Side chains at the interface between an antibody and a UPF0033 protein

A cysteine, set in a loop just before the proline that begins a helix, is the landmark of this site on a bacterial UPF0033 domain-containing protein. Around it lie small loop residues, acidic side chains and a stretch of sheet. Our binder is an antibody Fv, examined as a ranked series of variants. All structures and binding outcomes here are computed predictions, not measurements.

The target: MSAIVDATGLSCPQPVILTMNEIKKVGRGEITVLVDTVTSKENVSRAAIAQGWTLKSVEEEGETFRITITKS

The starting antibody: VH: EVQLVQSGAEVKKPGASVKVSCKASGYSFKIGKIHWVRQAPGQGLEWIGGITLTIGLAKYRRKFQGRVTMTADTSTSTVYMELSSLRSEDTAVYYCTRHRRKDDAVTLRYWGQGTLVTVSS VL: DVQVTQSPSSLSASVGDRVTITCRSSQSIDSDFGVSMLSWYLHKPGKAPQLLIYGASTRASGVPDRFSGSGSGTDFTLTISSLQPEDFATYYCLQSYDYPLTFGQGTKVEIK

A model of the two together, with the target as the first chain:
């Protein structure tokens, strides 16, 4: 099972901070991040890539974005 | 119009559980987050937790962790909050409220009518 | 956790008075885009809370002009320019910068 970071309802920088904390915690694997603004989607994706994680997918349902990042 | 209608008042004994429902209408139920807030007699408002409807995942205030479960039933557009191991200090009015996002800001504009839960011997 | 503290805890006022309530957070609650994650609510016994102000300063739809909000960072103010009979209630600020969401302890506005 992948780790899940629910950052819905939060504004920058909080979604990135929560994502970075989870990246540090698990080191590698799969993380699913939920955000509910376009800006958070972009900033979380950018931060994950900068940390050497791969952006596997970004899915939108309503106002929620589901970001899946991986690192082997 | 957006409406949140809650289940009726409950009287429980210490140690029991209570499950309060919150039925949503007037919007797409699958979108957003529902929060639960309570007010005990003589106390202020207290956030209990919230459930993200798209994935059915809940986040709880630490003091309720282990005693509260929030679930959603998309087929009936209903959110549930179950609180177990009830104590007298859990006597309160419990509200559901719909999370909205406007220009980065969070609003809690729509509220259920409240559900009184009384825990007494 | 982010805490918010309201001042005063209660006040007595007459119809027509200007009322000021403050809310202070334990850390900045401004987003990177300059939006303060603070909202104000009015609550009367037996009724659901009513949203007044969001984003620290934006009046919610249907809220009278006498209600205004200001502040940023850690210090926030709700002002009622001319108190009306229906404004006697308890007022709460709420921070939504980080979970858990936290309300101030409330400010009860009473008839003098």
């Amino acid at each position: 099972m992948s780790a899940i970071v629910d950052a819905t309802g939060l504004s920058c920088p909080q979604p990135v901070i929560l994502t970075m904390n989870e990246i540090k915690k698990v080191g590698r694997g799969e993380i699913t991040v939920l955000v509910d603004t376009v800006t958070s989607k972009e900033n979380v994706s950018r931060a994950a890539i900068a940390q050497g994680w791969t952006l596997k997918s970004v899915e939108e349902e309503g106002e929620t974005f589901r970001i899946t990042i991986t690192k082997s | 119009e957006v409406q949140l209608v809650q289940s009726g008042a409950e009287v429980k004994k210490p140690g029991a559980s209570v499950k309060v429902s919150c039925k949503a209408s007037g919007y797409s139920f699958k979108i957003g987050k529902i929060h639960w807030v309570r007010q005990a007699p003589g106390q202020g408002l207290e956030w209990i937790g919230g459930i993200t409807l798209t994935i059915g995942l809940a986040k709880y205030r630490r003091k309720f962790q282990g005693r509260v479960t929030m679930t959603a039933d998309t087929s009936t557009s209903t959110v549930y909050m179950e609180l177990s191991s009830l104590r007298s200090e859990d006597t309160a009015v419990y509200y559901c409220t719909r999370h909205r996002r406007k220009d980065d800001a969070v609003t809690l504009r729509y509220w259920g009518q409240g559900t009184l839960v009384t825990v007494s011997s | 956790d982010v805490q918010v503290t309201q001042s005063p805890s209660s006040l007595s006022a007459s119809v027509g008075d200007r009322v000021t309530i403050t809310c202070r957070s334990s850390q900045s609650i401004d987003s990177d885009f300059g939006v303060s994650m603070l909202s104000w609510y009015l609550h009367k016994p037996g009724k659901a809370p009513q949203l007044l102000i969001y984003g620290a300063s934006t009046r919610a739809s249907g809220v009278p002009d006498r209600f205004s909000g200001s502040g940023s960072g850690t210090d926030f103010t709700l002002t009622i320019s001319s108190l009306q009979p229906e404004d006697f209630a308890t007022y709460y600020c709420l921070q939504s910068y980080d979970y858990p969401l936290t309300f101030g302890q409330g400010t009860k506005v009473e008839i003098k």

Numbering runs sequentially along each chain, without an antibody scheme. Each step is compared with the reference, the best design so far.

What happens if CDR-L1 trades a ring for an acid, in light-chain Phe33Asp? Predicted affinity is higher. The phenylalanine rests against target Cys12 and Thr39, whereas the aspartate hydrogen-bonds to Thr39. Heavy-chain Asp104 loses its bonds to target Ser11, but a polar partner for the threonine seems worth that price. This variant becomes the reference.

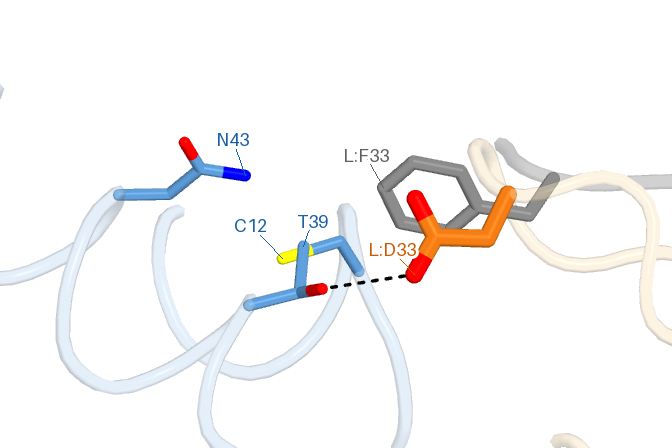
Light-chain Phe33Asp, with the old side chain gray, the new one orange, and target Cys12, Thr39 and Asn43 blue. The close-ups each come from a single predicted structure, whose polar contacts are dashed; the description keeps to bonds found in a majority of the models.

How does a larger hydroxyl-bearing residue fare in CDR-H2, with heavy-chain Thr52Tyr? The modelled interaction gets weaker. Threonine hydrogen-bonds to target Asp6 and Thr8; tyrosine instead lies against target Leu34 and Thr64. Its ring probably carries the hydroxyl too far out to make the original bonds. The reference stays.

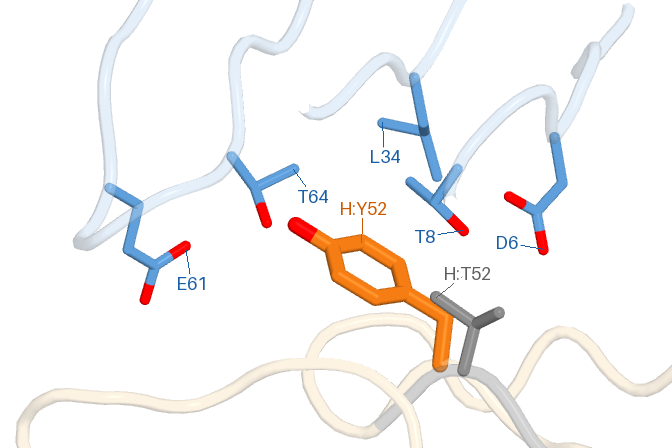
Heavy-chain Thr52Tyr beside target Asp6, Thr8, Leu34 and Thr64.

What does light-chain Tyr97Leu do in CDR-L3? Predicted affinity is about unchanged. Leucine gives up the tyrosine's contact with target Gln14 and only grazes target Leu10 and Ser11. Elsewhere, contacts with target Gly9 and Ser11 go while others with Thr37 and Thr39 appear, perhaps balancing out. The swap is not kept.

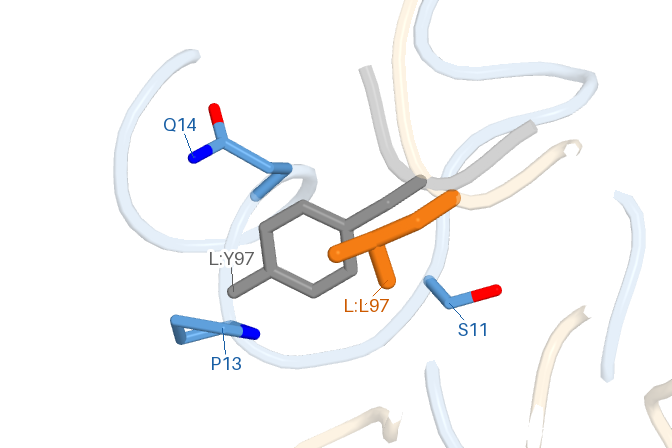
Light-chain Tyr97Leu near target Ser11, Pro13 and Gln14.

Suppose both third loops change, with heavy-chain Asp104Leu + light-chain Tyr99Pro? The pair underperforms in silico and is dropped. Leucine settles against target Thr37, which the aspartate only brushes. Proline still touches target Leu10 but lacks the hydroxyl that bonds to the target's Thr8 backbone, and light-chain Asp98 loses its bond to target Gln14. This step cannot divide the cost between the swaps.

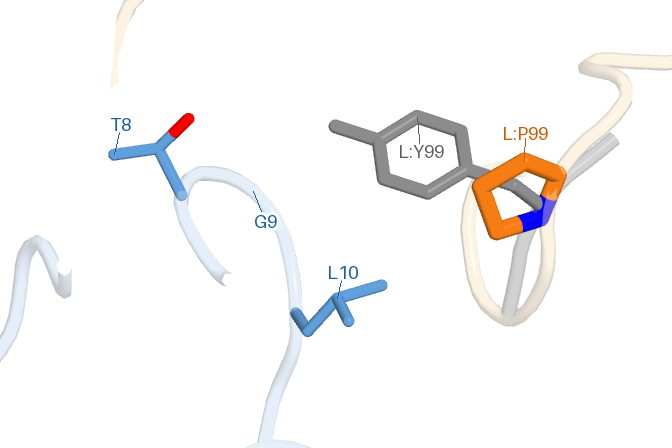
Light-chain Tyr99Pro with target Thr8, Gly9 and Leu10.

What comes of placing a positive charge near the target's acids, through heavy-chain His99Arg in CDR-H3? A large predicted loss follows. Histidine fits against target Gly9 and hydrogen-bonds to Asp36. Arginine forms salt bridges with target Asp36 and Glu63, but heavy-chain Arg100 loses its own bridge to that glutamate, and heavy-chain Lys33 its bond to target Thr8. The longer side chain appears to disturb an existing network, so histidine stays.

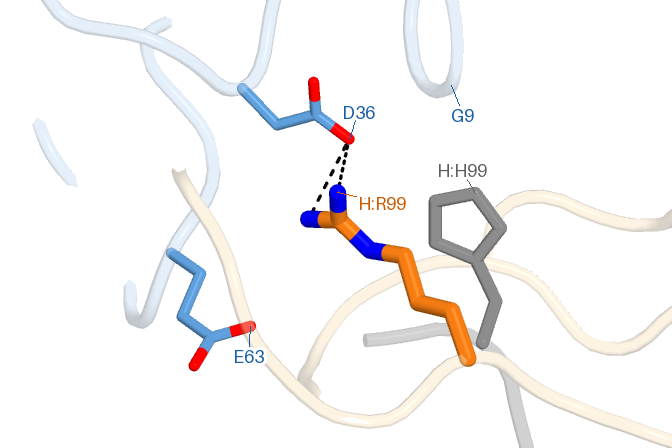
Heavy-chain His99Arg among target Gly9, Asp36 and Glu63.

How about two aliphatic replacements, heavy-chain Arg101Ile + light-chain Tyr97Leu? Predicted affinity is far lower. In the reference, this CDR-H3 arginine lies against target Gly9, forms a salt bridge with Asp36, and hydrogen-bonds to Ser11 and the Leu10 backbone. The variant cannot be placed reliably, so its contacts are unknown. Since the leucine alone changes little, suspicion falls on removing the arginine. Neither swap is retained.

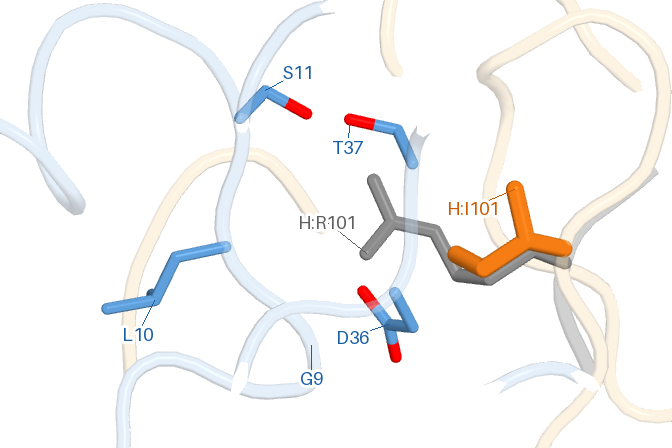
The site of heavy-chain Arg101Ile, with target Gly9, Leu10, Ser11 and Asp36.

And if that position keeps its charge, as in heavy-chain Arg101Lys? The modelled interaction gets much weaker. Lysine preserves the bonds to target Leu10 and Ser11 and touches Asp36 and Thr37, but the salt bridge and the Gly9 contact are gone. Arginine's broad, flat guanidinium group can probably serve more partners at once than a single amine can. We keep arginine.

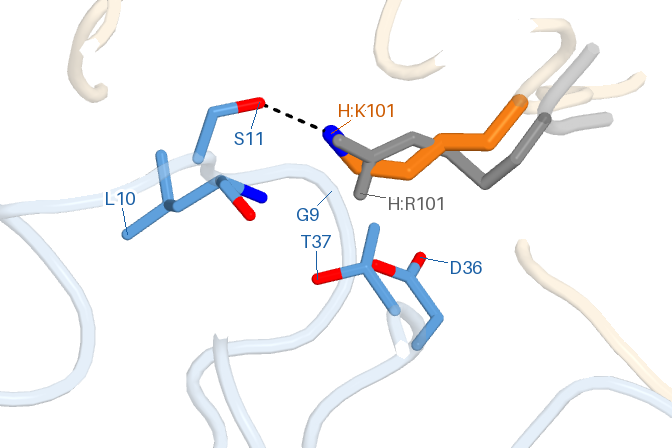
Heavy-chain Arg101Lys alongside target Leu10, Ser11, Asp36 and Thr37.

What would you expect from heavy-chain Thr52Lys + light-chain Asp32Phe? Together they are expected to reduce affinity sharply, and we leave them behind. No dependable arrangement of the complex emerges. The threonine's bonds to target Asp6 and Thr8 are at stake, as is the aspartate's fit against target Cys12 and Pro13, including a backbone-to-backbone bond with the cysteine. Either swap, or both, could be responsible.

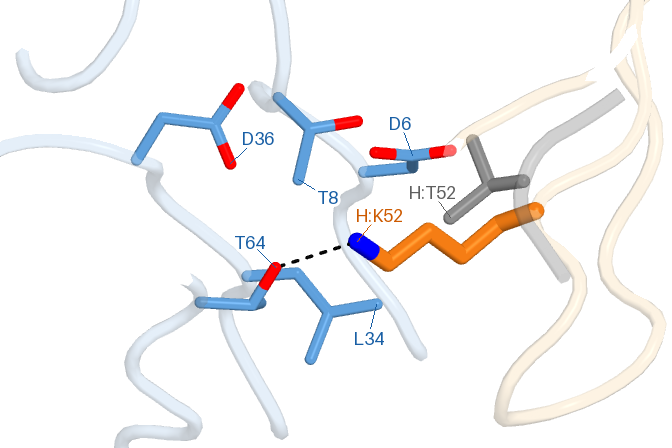
The site of heavy-chain Thr52Lys, with target Asp6, Thr8 and Leu34.

Where does light-chain Asp98Leu + Tyr99Arg take us? Predicted affinity holds roughly level, and the reference stands. Leucine replaces a hydrogen bond to target Gln14 with simple packing. Arginine, like the tyrosine, touches target Leu10 and bonds to the Thr8 backbone. It also bonds to the target's Asp6 backbone, while heavy-chain Lys59 stops doing so. Quite different side chains can apparently do similar work here.

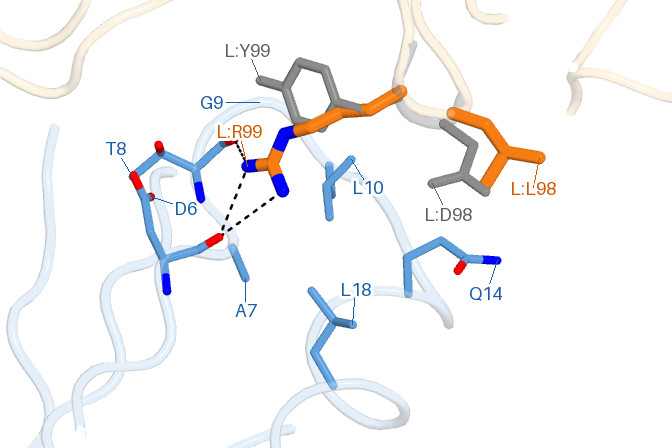
Light-chain Asp98Leu + Tyr99Arg near target Asp6, Thr8, Leu10 and Gln14.

What if CDR-H1 gains an acid and CDR-H2 a hydrophobic group, with heavy-chain Ile31Asp + Thr54Ile? The result is a predicted gain, and both swaps enter the reference. Aspartate keeps the contact with target Gly62 and adds a hydrogen bond to the Glu63 backbone, despite that residue's nearby negative charge. The new isoleucine leans on target Glu61, where threonine only skims the surface. Either the bond or the closer packing could supply the benefit.

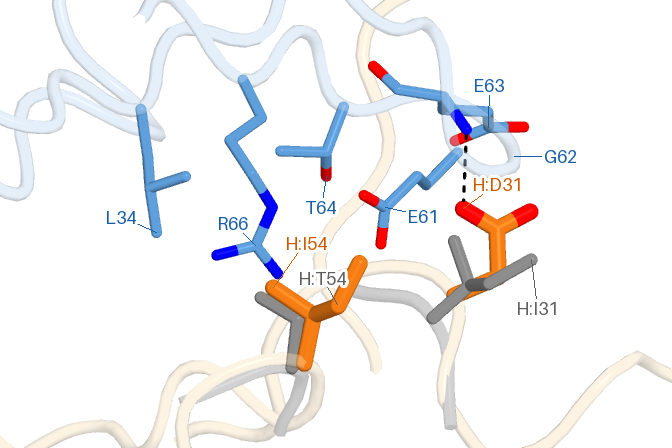
Heavy-chain Ile31Asp + Thr54Ile with target Leu34, Glu61, Gly62 and Glu63.

How do two small hydroxyl side chains compare, in heavy-chain Arg101Ser + light-chain Asp33Thr? They underperform badly in silico and are discarded. Serine hydrogen-bonds to target Asp36 and, through its backbone, Glu63, but lacks arginine's salt bridge and its bonds to target Leu10 and Ser11. Threonine touches target Thr39 without the aspartate's hydrogen bond. New heavy-chain bonds to target Glu61 and Thr64 seem unable to compensate.

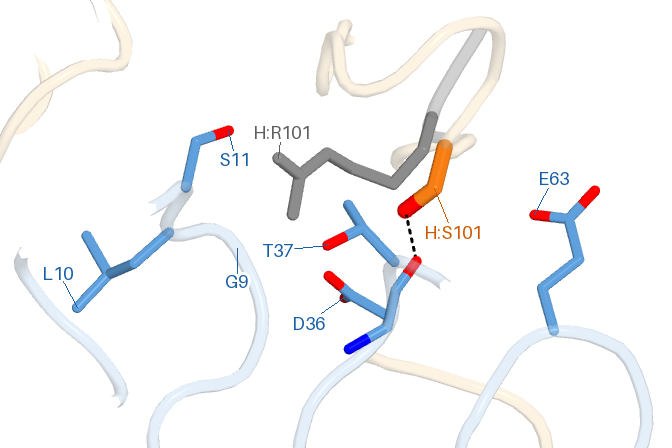
Heavy-chain Arg101Ser beside target Leu10, Ser11, Asp36 and Glu63.

What does heavy-chain Asp104Ile do on its own? Predicted affinity is much lower, so the aspartate remains. In the reference it simply rests against target Thr37, and the variant yields no trustworthy placement. The contacts do not explain a loss this large.

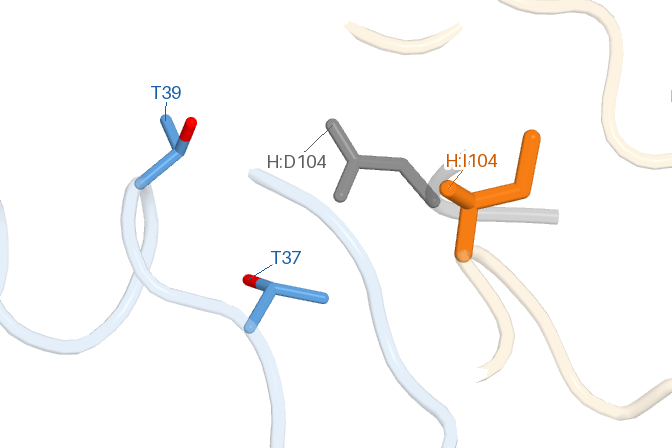
Heavy-chain Asp104Ile, laid onto the earlier design's pose, near target Thr37 and Thr39.

Which way does heavy-chain Thr52Leu + light-chain Tyr97His move things? The modelled interaction gets far weaker, and neither swap stays. Leucine touches target Asp6, Thr8 and Leu34, but its side chain cannot make threonine's hydrogen bonds. Histidine scarcely reaches target Gln14, the tyrosine's partner. The missing bonds echo heavy-chain Thr52Tyr, though both swaps may contribute.

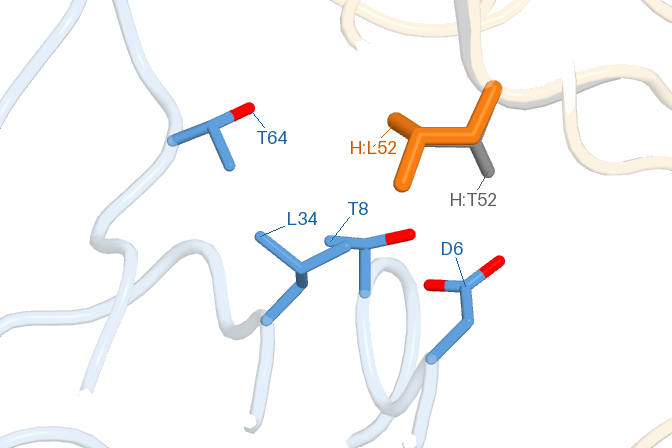
Heavy-chain Thr52Leu among target Asp6, Thr8, Leu34 and Thr64.

What follows from a smaller ring in CDR-L3, light-chain Tyr99His? This swap is expected to reduce affinity. Histidine maintains contact with target Leu10 but loses the bond to the Thr8 backbone, plausibly because it cannot put a donor where tyrosine puts its hydroxyl. The reference is unchanged.

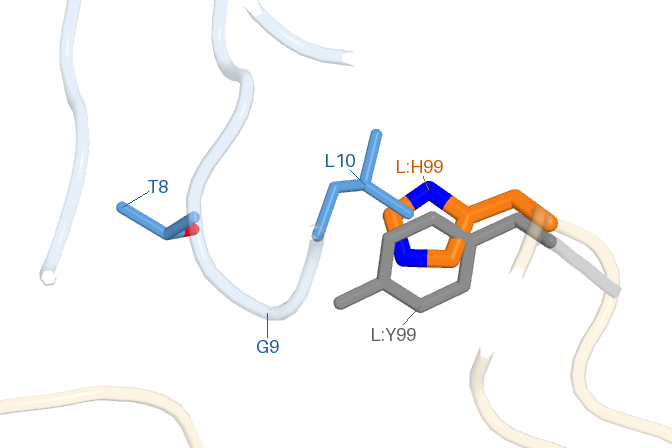
Light-chain Tyr99His next to target Thr8, Gly9 and Leu10.

And a larger ring, light-chain Tyr99Trp? It also brings a predicted loss, and tyrosine stays. Again the contact with target Leu10 survives without the Thr8 backbone bond, and heavy-chain Thr52 loses its bond to target Thr8 too. Recall that arginine here keeps the backbone bond, in a pair with little predicted effect. Donor placement seems to matter more than having a ring.

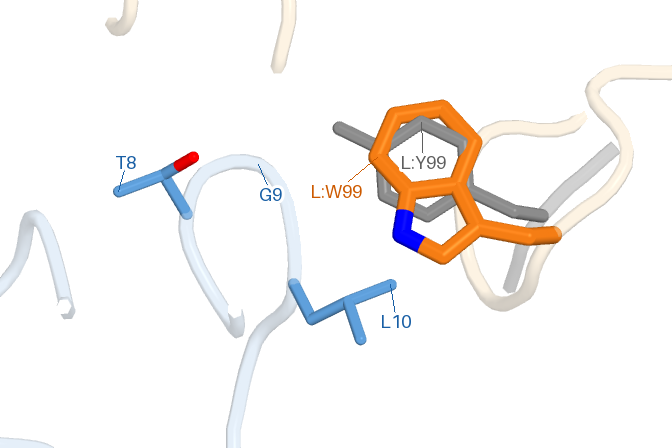
Light-chain Tyr99Trp with target Thr8, Gly9 and Leu10.

What is the effect of a shorter, polar side chain in CDR-L1, light-chain Met37Ser? Predicted affinity is far lower. Methionine lies against target Ser11, which its replacement hardly reaches. Farther away, heavy-chain Lys33 loses its bond to target Thr8, and the salt bridge to target Glu63 passes from heavy-chain Arg100 to heavy-chain Arg98. Methionine, which we keep, may help seat the whole interface.

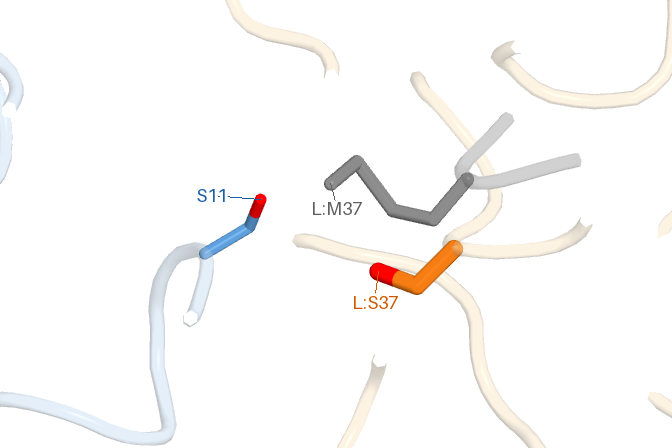
Light-chain Met37Ser beside target Ser11.

How does CDR-H2 respond to heavy-chain Thr52Ala + Lys59Tyr? The predicted loss is large, and the pair is set aside. Alanine removes the hydroxyl serving target Asp6 and Thr8, while tyrosine replaces a lysine that touches Asp6 and bonds to its backbone. The variant's position on the target is uncertain, so a disrupted hold on this patch is only an inference.

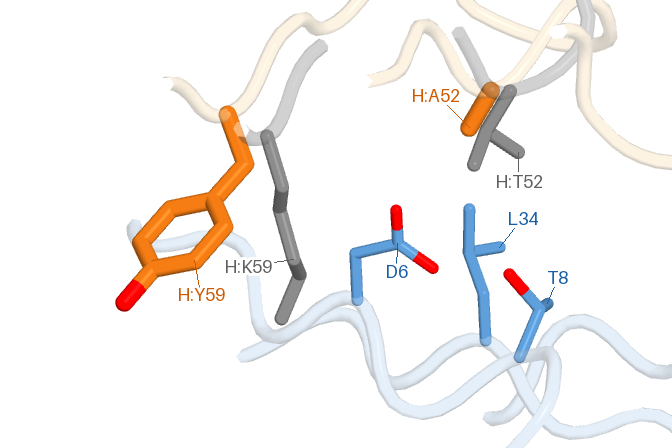
The sites of heavy-chain Thr52Ala + Lys59Tyr, with target Asp6, Thr8 and Leu34.

What about removing two negative charges, through heavy-chain Asp103Gly + light-chain Asp33Asn? This variant outperforms the reference in silico and replaces it. Asparagine preserves the hydrogen bond to target Thr39, suggesting that this contact needs no charge. Glycine just brushes target Thr37, replacing an aspartate with no steady partner, and heavy-chain Asp104 gains contact with target Ser11. Less repulsion from an acidic target or a more pliable CDR-H3 might explain the gain, but neither swap is tested alone.

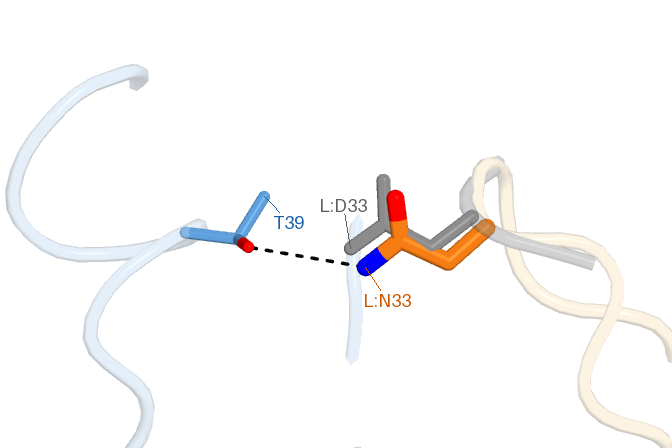
Light-chain Asp33Asn near target Thr39.

That variant is the best of the series, with far higher predicted affinity than the start. It carries heavy-chain Ile31Asp + Thr54Ile + Asp103Gly and light-chain Phe33Asn.

Its sequence: VH: EVQLVQSGAEVKKPGASVKVSCKASGYSFKDGKIHWVRQAPGQGLEWIGGITLIIGLAKYRRKFQGRVTMTADTSTSTVYMELSSLRSEDTAVYYCTRHRRKGDAVTLRYWGQGTLVTVSS VL: DVQVTQSPSSLSASVGDRVTITCRSSQSIDSDNGVSMLSWYLHKPGKAPQLLIYGASTRASGVPDRFSGSGSGTDFTLTISSLQPEDFATYYCLQSYDYPLTFGQGTKVEIK

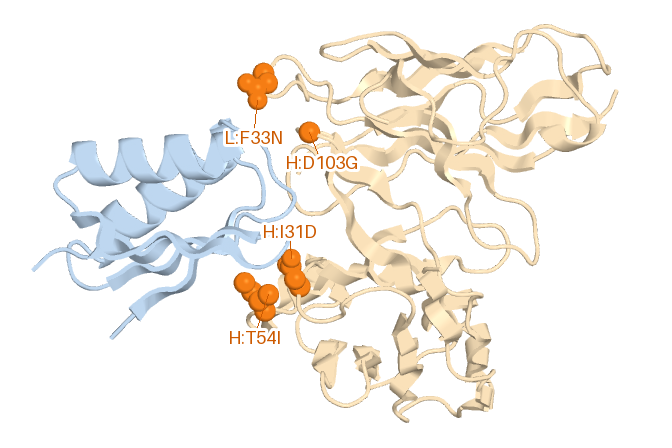
The whole final complex, with the target pale blue, the binder pale orange and side chains that differ from the start as orange spheres.

So what does this target want from a binder? At the centre, the predictions favor heavy-chain Arg101 spanning target Asp36 and the loop from Gly9 to Ser11, supported by heavy-chain His99 and the long nonpolar side chain of light-chain Met37. For target Asp6 and Thr8, they favor the compact hydroxyl group of heavy-chain Thr52, accompanied by heavy-chain Lys33 and Lys59, and a donor at light-chain position 99 that reaches the target's Thr8 backbone.

Around the edges, light-chain Asp32 holds the backbone of the landmark cysteine, and the predictions favor a hydrogen-bonding partner for target Thr39 at light-chain position 33. They also favor heavy-chain Asp31 together with heavy-chain Ile54, which finally rests on target Leu34 and Thr64, and heavy-chain Gly103 together with light-chain Asn33. Light-chain positions 97 and 98 appear more tolerant. The predictions argue against replacing the central arginine, even with lysine, against arginine at heavy-chain position 99, bulk at heavy-chain position 52 and branched hydrophobic residues at heavy-chain position 104. On this surface, the placement of a polar group seems to count for more than its charge alone.